# An antibody Fv against tropinone reductase I, mutation by mutation

A tyrosine in a loop just beyond a helix was the landmark of this site on tropinone reductase I from flowering plants. All structures and outcomes here were computed predictions, untested by experiment.

Target sequence: MAAVAESFSEKRWSLKGLTALVTGGTKGIGFAIVEELAGLGATVHTCSRTETELNERVEEWKSKGYEVTGSVCDLSVRAQREDLINTVSTIFYGKLNILVSLLL

Starting Fv: VH: QVQLVQSGAEVKKPGASVKVSCKASGYTSSNYSIHWVRQAPGQGLEWMGYIIYYIFLEKYAQNFQDRVTMTRDTSISTAYMELSRLRSDDTAVYYCARGKDSKTLGIAHYWGQGTTVTVSS VL: DIVMSQSPSSLSASVGDRVTITCKSSQSLYDLLTGKERLAWYQQKPGKSPKLLIYWASTLESGVPDRFSGSGSGTDFTLTISSLQPEDFATYYCQQILRGSTFGQGTKLEIK

Predicted starting complex, target first:
Amino acid sequence: MAAVAESFSEKRWSLKGLTALVTGGTKGIGFAIVEELAGLGATVHTCSRTETELNERVEEWKSKGYEVTGSVCDLSVRAQREDLINTVSTIFYGKLNILVSLLL
Amino acid sequence: QVQLVQSGAEVKKPGASVKVSCKASGYTSSNYSIHWVRQAPGQGLEWMGYIIYYIFLEKYAQNFQDRVTMTRDTSISTAYMELSRLRSDDTAVYYCARGKDSKTLGIAHYWGQGTTVTVSS
Amino acid sequence: DIVMSQSPSSLSASVGDRVTITCKSSQSLYDLLTGKERLAWYQQKPGKSPKLLIYWASTLESGVPDRFSGSGSGTDFTLTISSLQPEDFATYYCQQILRGSTFGQGTKLEIK
């Protein structure tokens, strides 16, 4: 009998009603994390330096029914980090439950 | 300098819909919020909702959730608010208002001139 | 929804007077993410659109005279006009911008 390992995804718990910021969510580990959190029902905001790539990813996620938004942000620039947090606070009504800060 | 110009006055019957436009002119460099706020005769300001422009996110006040739709057309720098199933108590001046940038999302720096909507039999 | 209560509802004052208008919210407006008090003040004259005066509770908008000031934190906020001018007779609104938005009922400031 083959054991099927369940992911942390939908079958074990739900993140519905929780908010998340995932920095660098358009590639690699960041992308996988956005997919998992949104797939569990979280509302996710992400960022990337590359506007074209960001828009393509967000459109893909929205087409799957995920609640994901994104903004352009170069995390090495303080003013852009401040803009990101102001955006996140505004869209999440001042509440952030999950923060994943990835240096990509 | 940002200026907001709204569409002209409307007279509607109960049960109809109205769509108000808000055209921005001037510089636009980053993300910002666009609010819709109404004011019935002799009354205070009532927030209806906002759209966060380049994020494509809309948030509506609960008492308008079922009747309001806020949209935009970036090619002509215009935002729209459509209110359906109009009632006589929807008679008001409808304002669009705009934030300045990402640092001040939620704040209404610039206001349109207002659009009077009258709902009567 | 966050309820915003302004007081007084109306106020009579003379040119040169110091005026204080208060605004109370049903919940704290302090934003832990940004460290800002998410409250703004607007002025509206009859037949005109509102005009932003103060944001983040105490930051004066560009072009607004420095006789206007804002203070407060948490649930209690104050707009102060230090020496009234003839052009300051108007209705004033506070606005919370933490959870969507809500306006206070307004305070009408009239000439005595």

H: and L: mark the binder's heavy and light chains, each numbered sequentially, and unprefixed residues belong to the target.

Initially, H:Lys59 and L:Arg99 lay against that tyrosine, Tyr93. Along the helix, H:Ser102 touched Asp83, L:Asp31 hydrogen-bonded to Ser89, and L:Arg38 to Thr90.

## H:K59L + H:S102G

This pair was expected to weaken binding. In CDR-H2, H:Leu59 still touched Tyr93 but could not replace lysine's hydrogen bond to the Ile91 backbone. In CDR-H3, H:Gly102 gave up contact with Asp83 and made a backbone hydrogen bond to Asn86. Either loss could have mattered, and the starting design remained the running best.

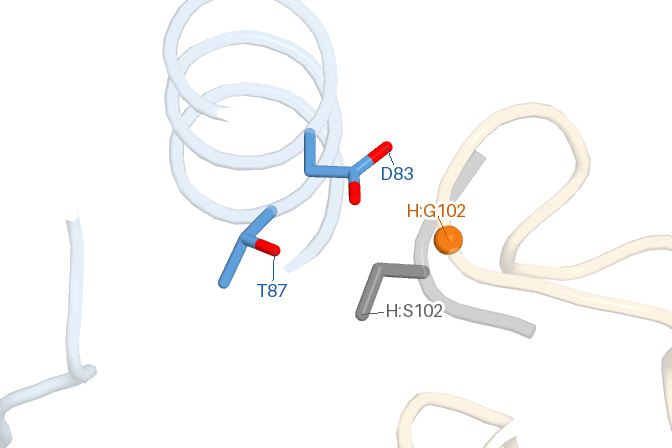
H:S102G beside Asp83 and Thr87, with the old side chain gray, the new one orange and target residues blue. These views use one predicted model apiece and draw its polar contacts as dashes; the text counts only contacts that most of the models share.

## H:S102T + L:L33I

With these mutations, binding would probably be improved, according to the prediction. H:Thr102 stayed against Asp83 and added hydrogen bonds to it and Asn86. In CDR-L1, L:Ile33 retained leucine's contacts with Ser89, Gly94 and Leu96, reached Val88 and Lys95, and bonded backbone to backbone with Gly94.

Both new side chains branch near the backbone and may have steadied their loops, though their contributions were not separated. H:Tyr54 also gained a hydrogen bond to Thr87. This candidate became the running best.

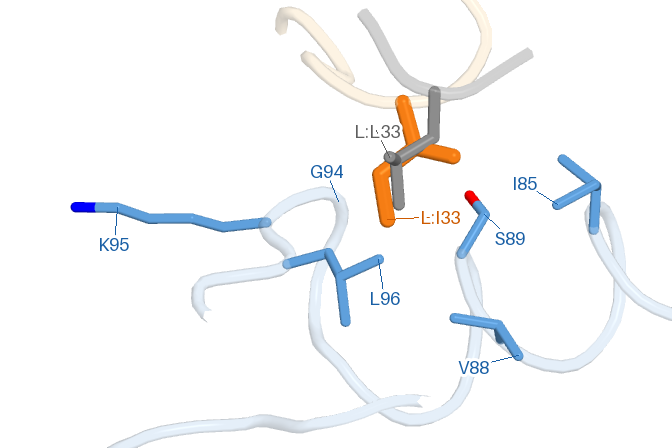
L:L33I among Val88, Ser89, Gly94, Lys95 and Leu96.

## H:Y54W + H:I55S

The computed verdict on this CDR-H2 pair was reduced binding. H:Tyr54 had rested on Thr87 and hydrogen-bonded to it, whereas tryptophan found no stable partner. H:Ser55 bonded to Ser71 but surrendered isoleucine's packing across Ser71, Thr87 and Ile91. The new polar contact apparently could not repay these losses, and both mutations were dropped.

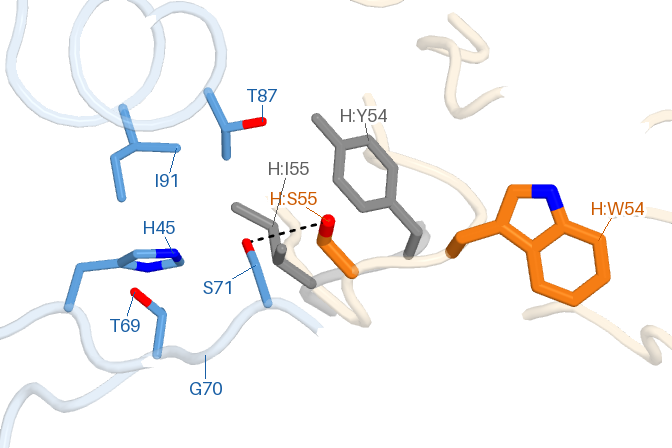
H:Y54W + H:I55S near Ser71, Thr87 and Ile91.

## L:D31K

The modelled interaction lost a great deal of strength against the running best. L:Asp31 had hydrogen-bonded to Ser89 and lain against Gly94. With lysine, the complex could not be placed reliably, so no new contacts could be read. A long, positive side chain plausibly did not suit the place of a short hydrogen-bond acceptor. Aspartate stayed.

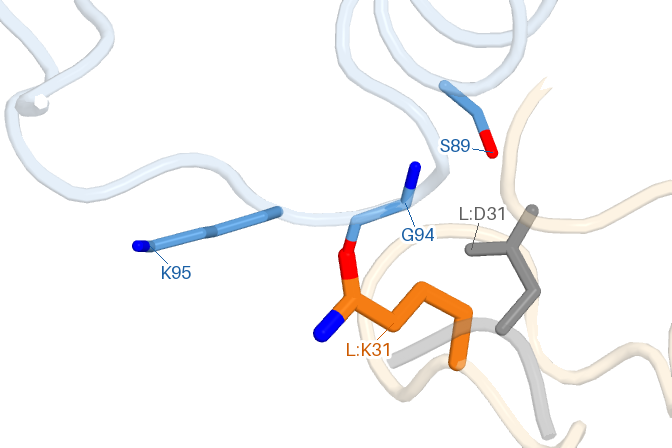
L:D31K with Ser89, Gly94 and Lys95.

## H:Y50F + L:R38K

This pair appeared to have little effect on predicted binding. H:Phe50 settled against Thr90, which tyrosine had only grazed. L:Lys38 lost arginine's hydrogen bonds to Ser89 and Thr90, and H:Thr102 lost its bond to Asn86. Closer packing may have offset the losses, or those bonds may have mattered little. Neither mutation was kept.

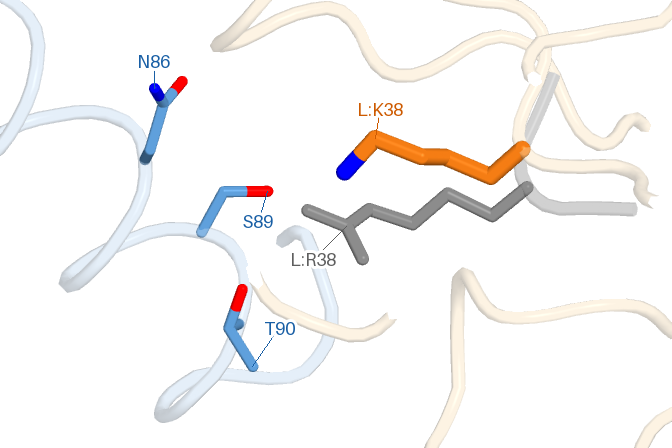
L:R38K beside Asn86, Ser89 and Thr90.

## H:Y54N + L:R99W

These mutations were expected to weaken binding. In CDR-L3, L:Trp99 lay against Tyr93 as arginine had. The shorter H:Asn54 lost tyrosine's hold on Thr87, and the bond from H:Thr102 to Asn86 disappeared again. Losing Thr87 was a plausible cause, although the tryptophan could not be cleared. The running best stood.

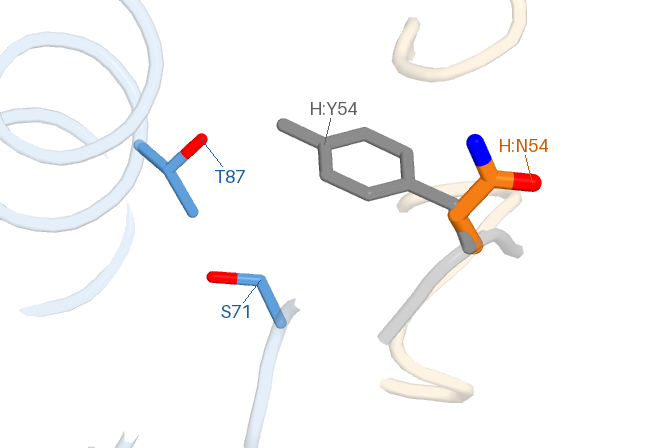
H:Y54N near Ser71 and Thr87.

## H:K59W + L:I33V

Had this pair been adopted, binding would probably have been severely compromised, the prediction indicated. H:Trp59 touched Tyr93 without the hydrogen bond that lysine made to it in the running best. L:Val33, a carbon smaller than isoleucine, kept the backbone bond to Gly94 but no longer reached Val88 or Leu96. Lost hydrophobic contact, tryptophan's bulk or both may have been responsible, and the pair was discarded.

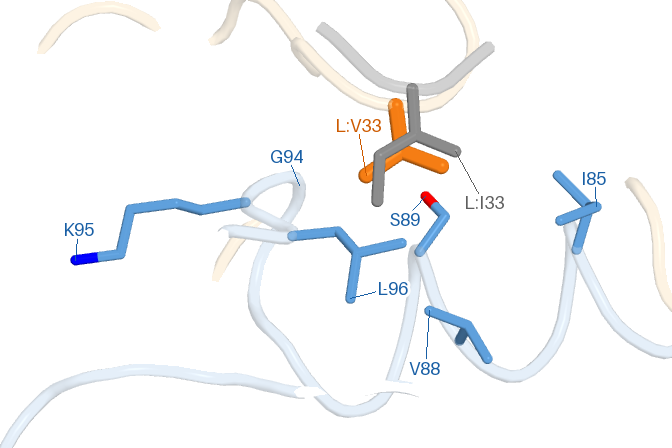
L:I33V among Val88, Ser89, Gly94, Lys95 and Leu96.

## H:N31K

The predicted verdict on H:N31K was improved binding. Asparagine at this CDR-H1 position had made no lasting contact. Lysine reached Asp83, lay against it and formed a salt bridge. Its length and positive charge probably let it exploit an acidic group that asparagine had left alone. This candidate became the running best.

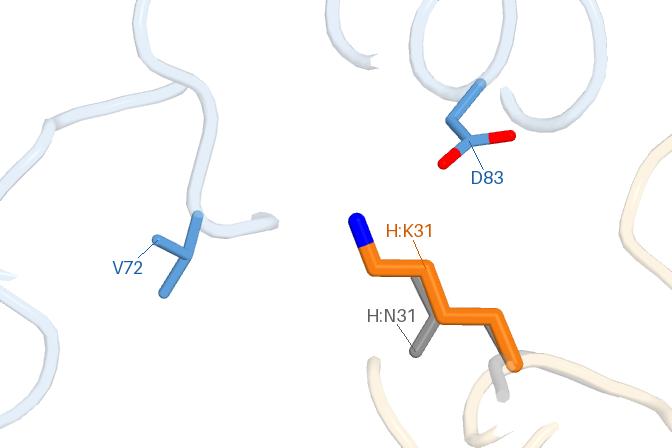
H:N31K with Val72 and Asp83.

## H:K31N + H:T102V

This candidate's computed interaction lost strength against the running best. Restoring H:Asn31 removed the salt bridge. H:Val102, shaped like threonine but lacking its hydroxyl, still touched Asp83 but bonded to neither it nor Asn86. Because the reversion alone could explain the decline, valine's own cost remained unknown. Neither mutation was retained.

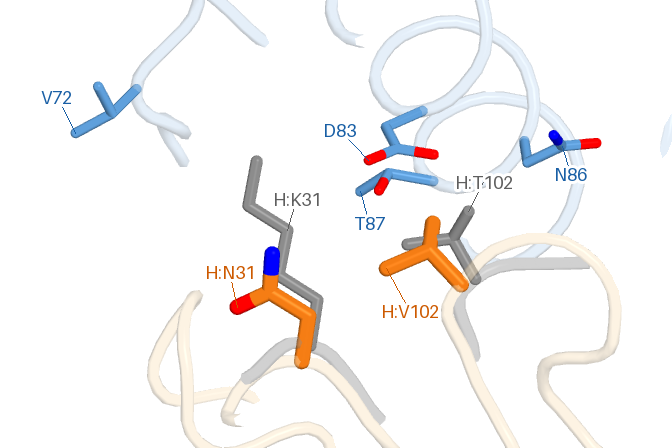
H:K31N + H:T102V near Val72, Asp83, Asn86 and Thr87.

## H:S33A + L:G100L

This pair appeared to improve modelled binding. In CDR-L3, glycine had scarcely reached Tyr93, while L:Leu100 set a hydrophobic side chain against it. Meanwhile H:Lys59 lost its contacts with that tyrosine. Neither H:Ser33 nor H:Ala33 engaged the target steadily, so leucine offered the more visible explanation, though an indirect effect of alanine remained possible. Both entered the running best.

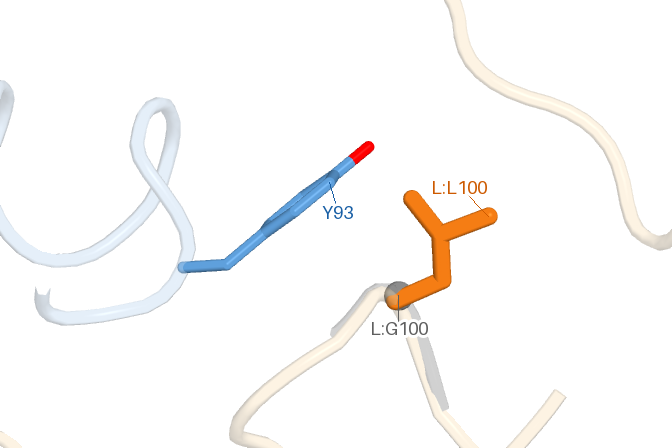
L:G100L beside Tyr93.

## H:I55V + H:F56N

These CDR-H2 mutations were expected to leave binding about as it was. H:Val55 rested on Thr69 instead of Ser71, Thr87 and Ile91. H:Phe56 had only brushed the target's Asn55 and Lys62, and H:Asn56 remained marginal at Lys62. A smaller hydrophobic residue at H:55 seemed able to find alternative packing. The running best was unchanged.

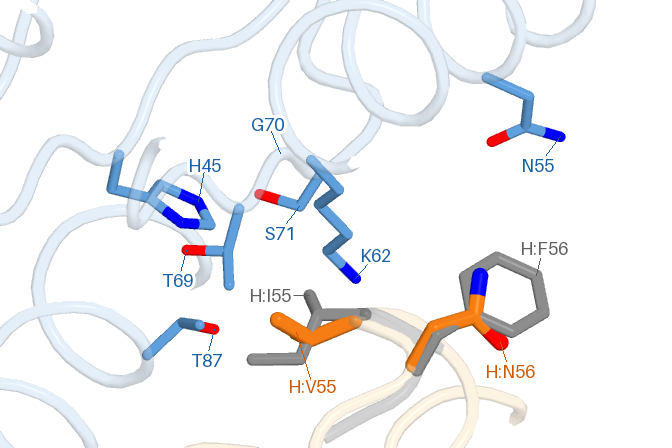
H:I55V + H:F56N with the target's Asn55, Lys62, Thr69, Ser71 and Thr87.

## L:R38K

With this mutation alone, predicted binding would probably be untouched. L:Lys38 kept the hydrogen bond to Ser89 this time but lost the one to Thr90, suggesting that the latter was dispensable. Arginine nevertheless stayed in the running best.

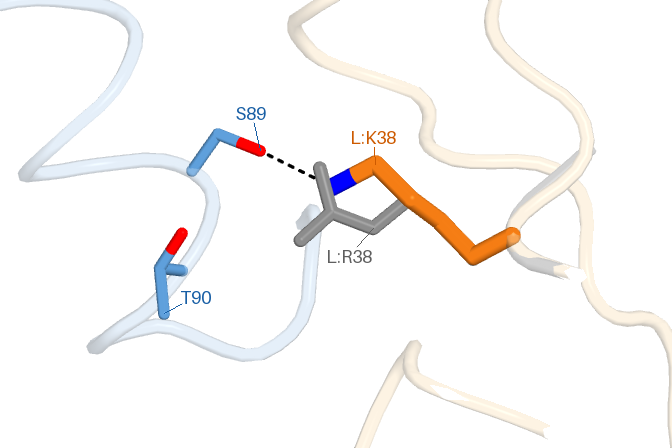
L:R38K beside Ser89 and Thr90.

## L:L98G + L:L100H

The modelled verdict on this CDR-L3 pair was reduced binding. Both leucines had pressed against Tyr93. L:Gly98 hardly reached it, and the more polar L:His100 made no consistent contact. Stripping hydrophobic cover from the ring was the likely cause, though the cost could not be divided between the positions. Both leucines stayed.

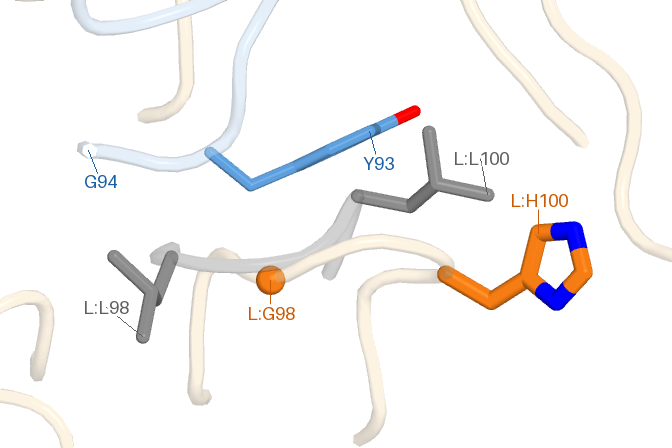
L:L98G + L:L100H near Tyr93 and Gly94.

## H:I55N + L:T34V

The predicted interaction lost strength relative to the running best. H:Asn55 only skimmed His45, Gly70, Ser71 and Thr87, giving up isoleucine's close packing. In CDR-L1, L:Val34 stayed at the fringe near Asn86 and Ser89, much like threonine. The contacts pointed toward the heavy-chain mutation, and neither was kept.

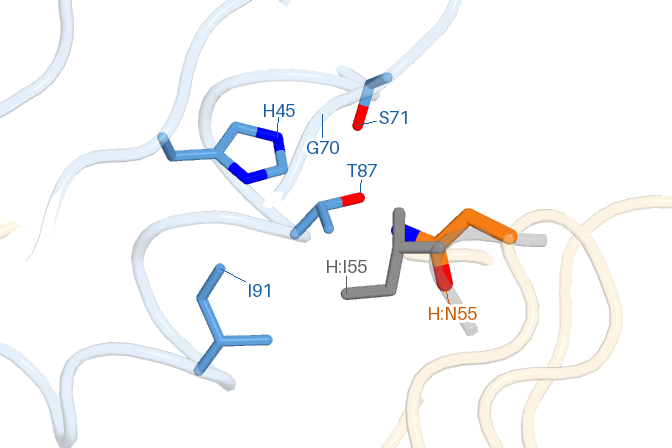
H:I55N among His45, Gly70, Ser71, Thr87 and Ile91.

## L:Y30L

This mutation appeared to make no appreciable difference to computed binding. Neither tyrosine nor leucine at this CDR-L1 position held a lasting contact with the target, which probably explained the tolerance. The running best kept tyrosine.

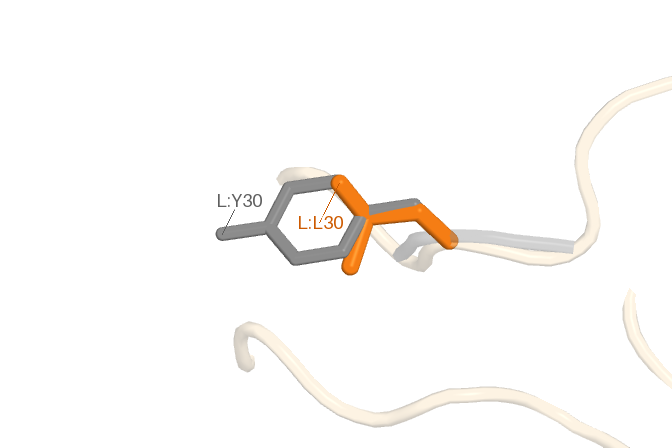
L:Y30L, with no target residue close enough to be drawn.

## H:I55N

On its own, H:I55N was expected to weaken binding. Isoleucine's packing against Ser71, Thr87 and Ile91 again gave way to glancing contacts, showing that a decline did not require L:T34V. A polar amide seemed a poor substitute for a branched hydrocarbon here, consistent with the earlier serine and valine candidates. Isoleucine stayed.

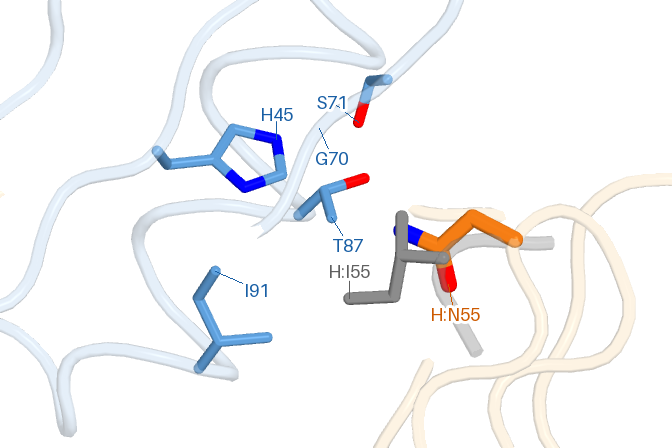
H:I55N with His45, Gly70, Ser71, Thr87 and Ile91.

## The final design

The overall best carried H:N31K + H:S33A + H:S102T + L:L33I + L:G100L. It was predicted to bind far better than the starting design, with a confidently modelled interface.

Final Fv: VH: QVQLVQSGAEVKKPGASVKVSCKASGYTSSKYAIHWVRQAPGQGLEWMGYIIYYIFLEKYAQNFQDRVTMTRDTSISTAYMELSRLRSDDTAVYYCARGKDTKTLGIAHYWGQGTTVTVSS VL: DIVMSQSPSSLSASVGDRVTITCKSSQSLYDLITGKERLAWYQQKPGKSPKLLIYWASTLESGVPDRFSGSGSGTDFTLTISSLQPEDFATYYCQQILRLSTFGQGTKLEIK

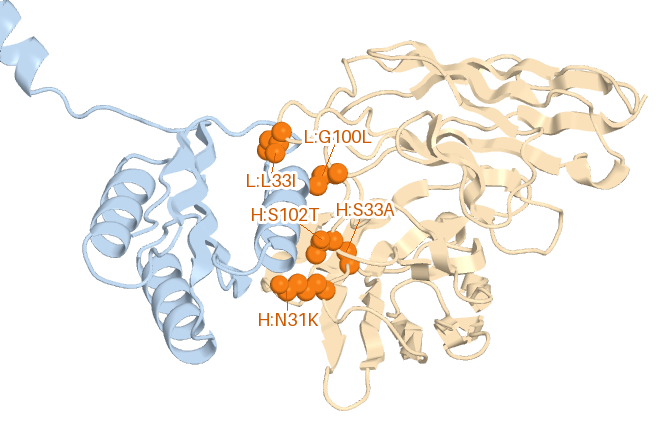
The whole final complex, with the target pale blue, the binder pale orange and side chains that differ from the start as orange spheres.

## What the target wanted from a binder

Along the helix, the predictions favored a long, positive side chain at H:31 to pair with Asp83, accompanied by threonine at H:102 bonding to Asp83 and Asn86. Around Thr87 and Ile91, they favored tyrosine at H:54 and a branched hydrophobic residue at H:55.

Toward the loop, they favored aspartate at L:31 for Ser89, isoleucine at L:33 spanning Val88 and Leu96, and leucines at L:98 and L:100 against Tyr93. Of all these preferences, only those at H:31, H:55 and L:31 were isolated by single mutations.

The predictions tolerated L:Y30L, L:R38K and, within pairs, H:Y50F, H:I55V and H:F56N. They argued most strongly against lysine at L:31 and the combination H:K59W + L:I33V, and also against a polar residue at H:55 or removing the leucines that covered Tyr93.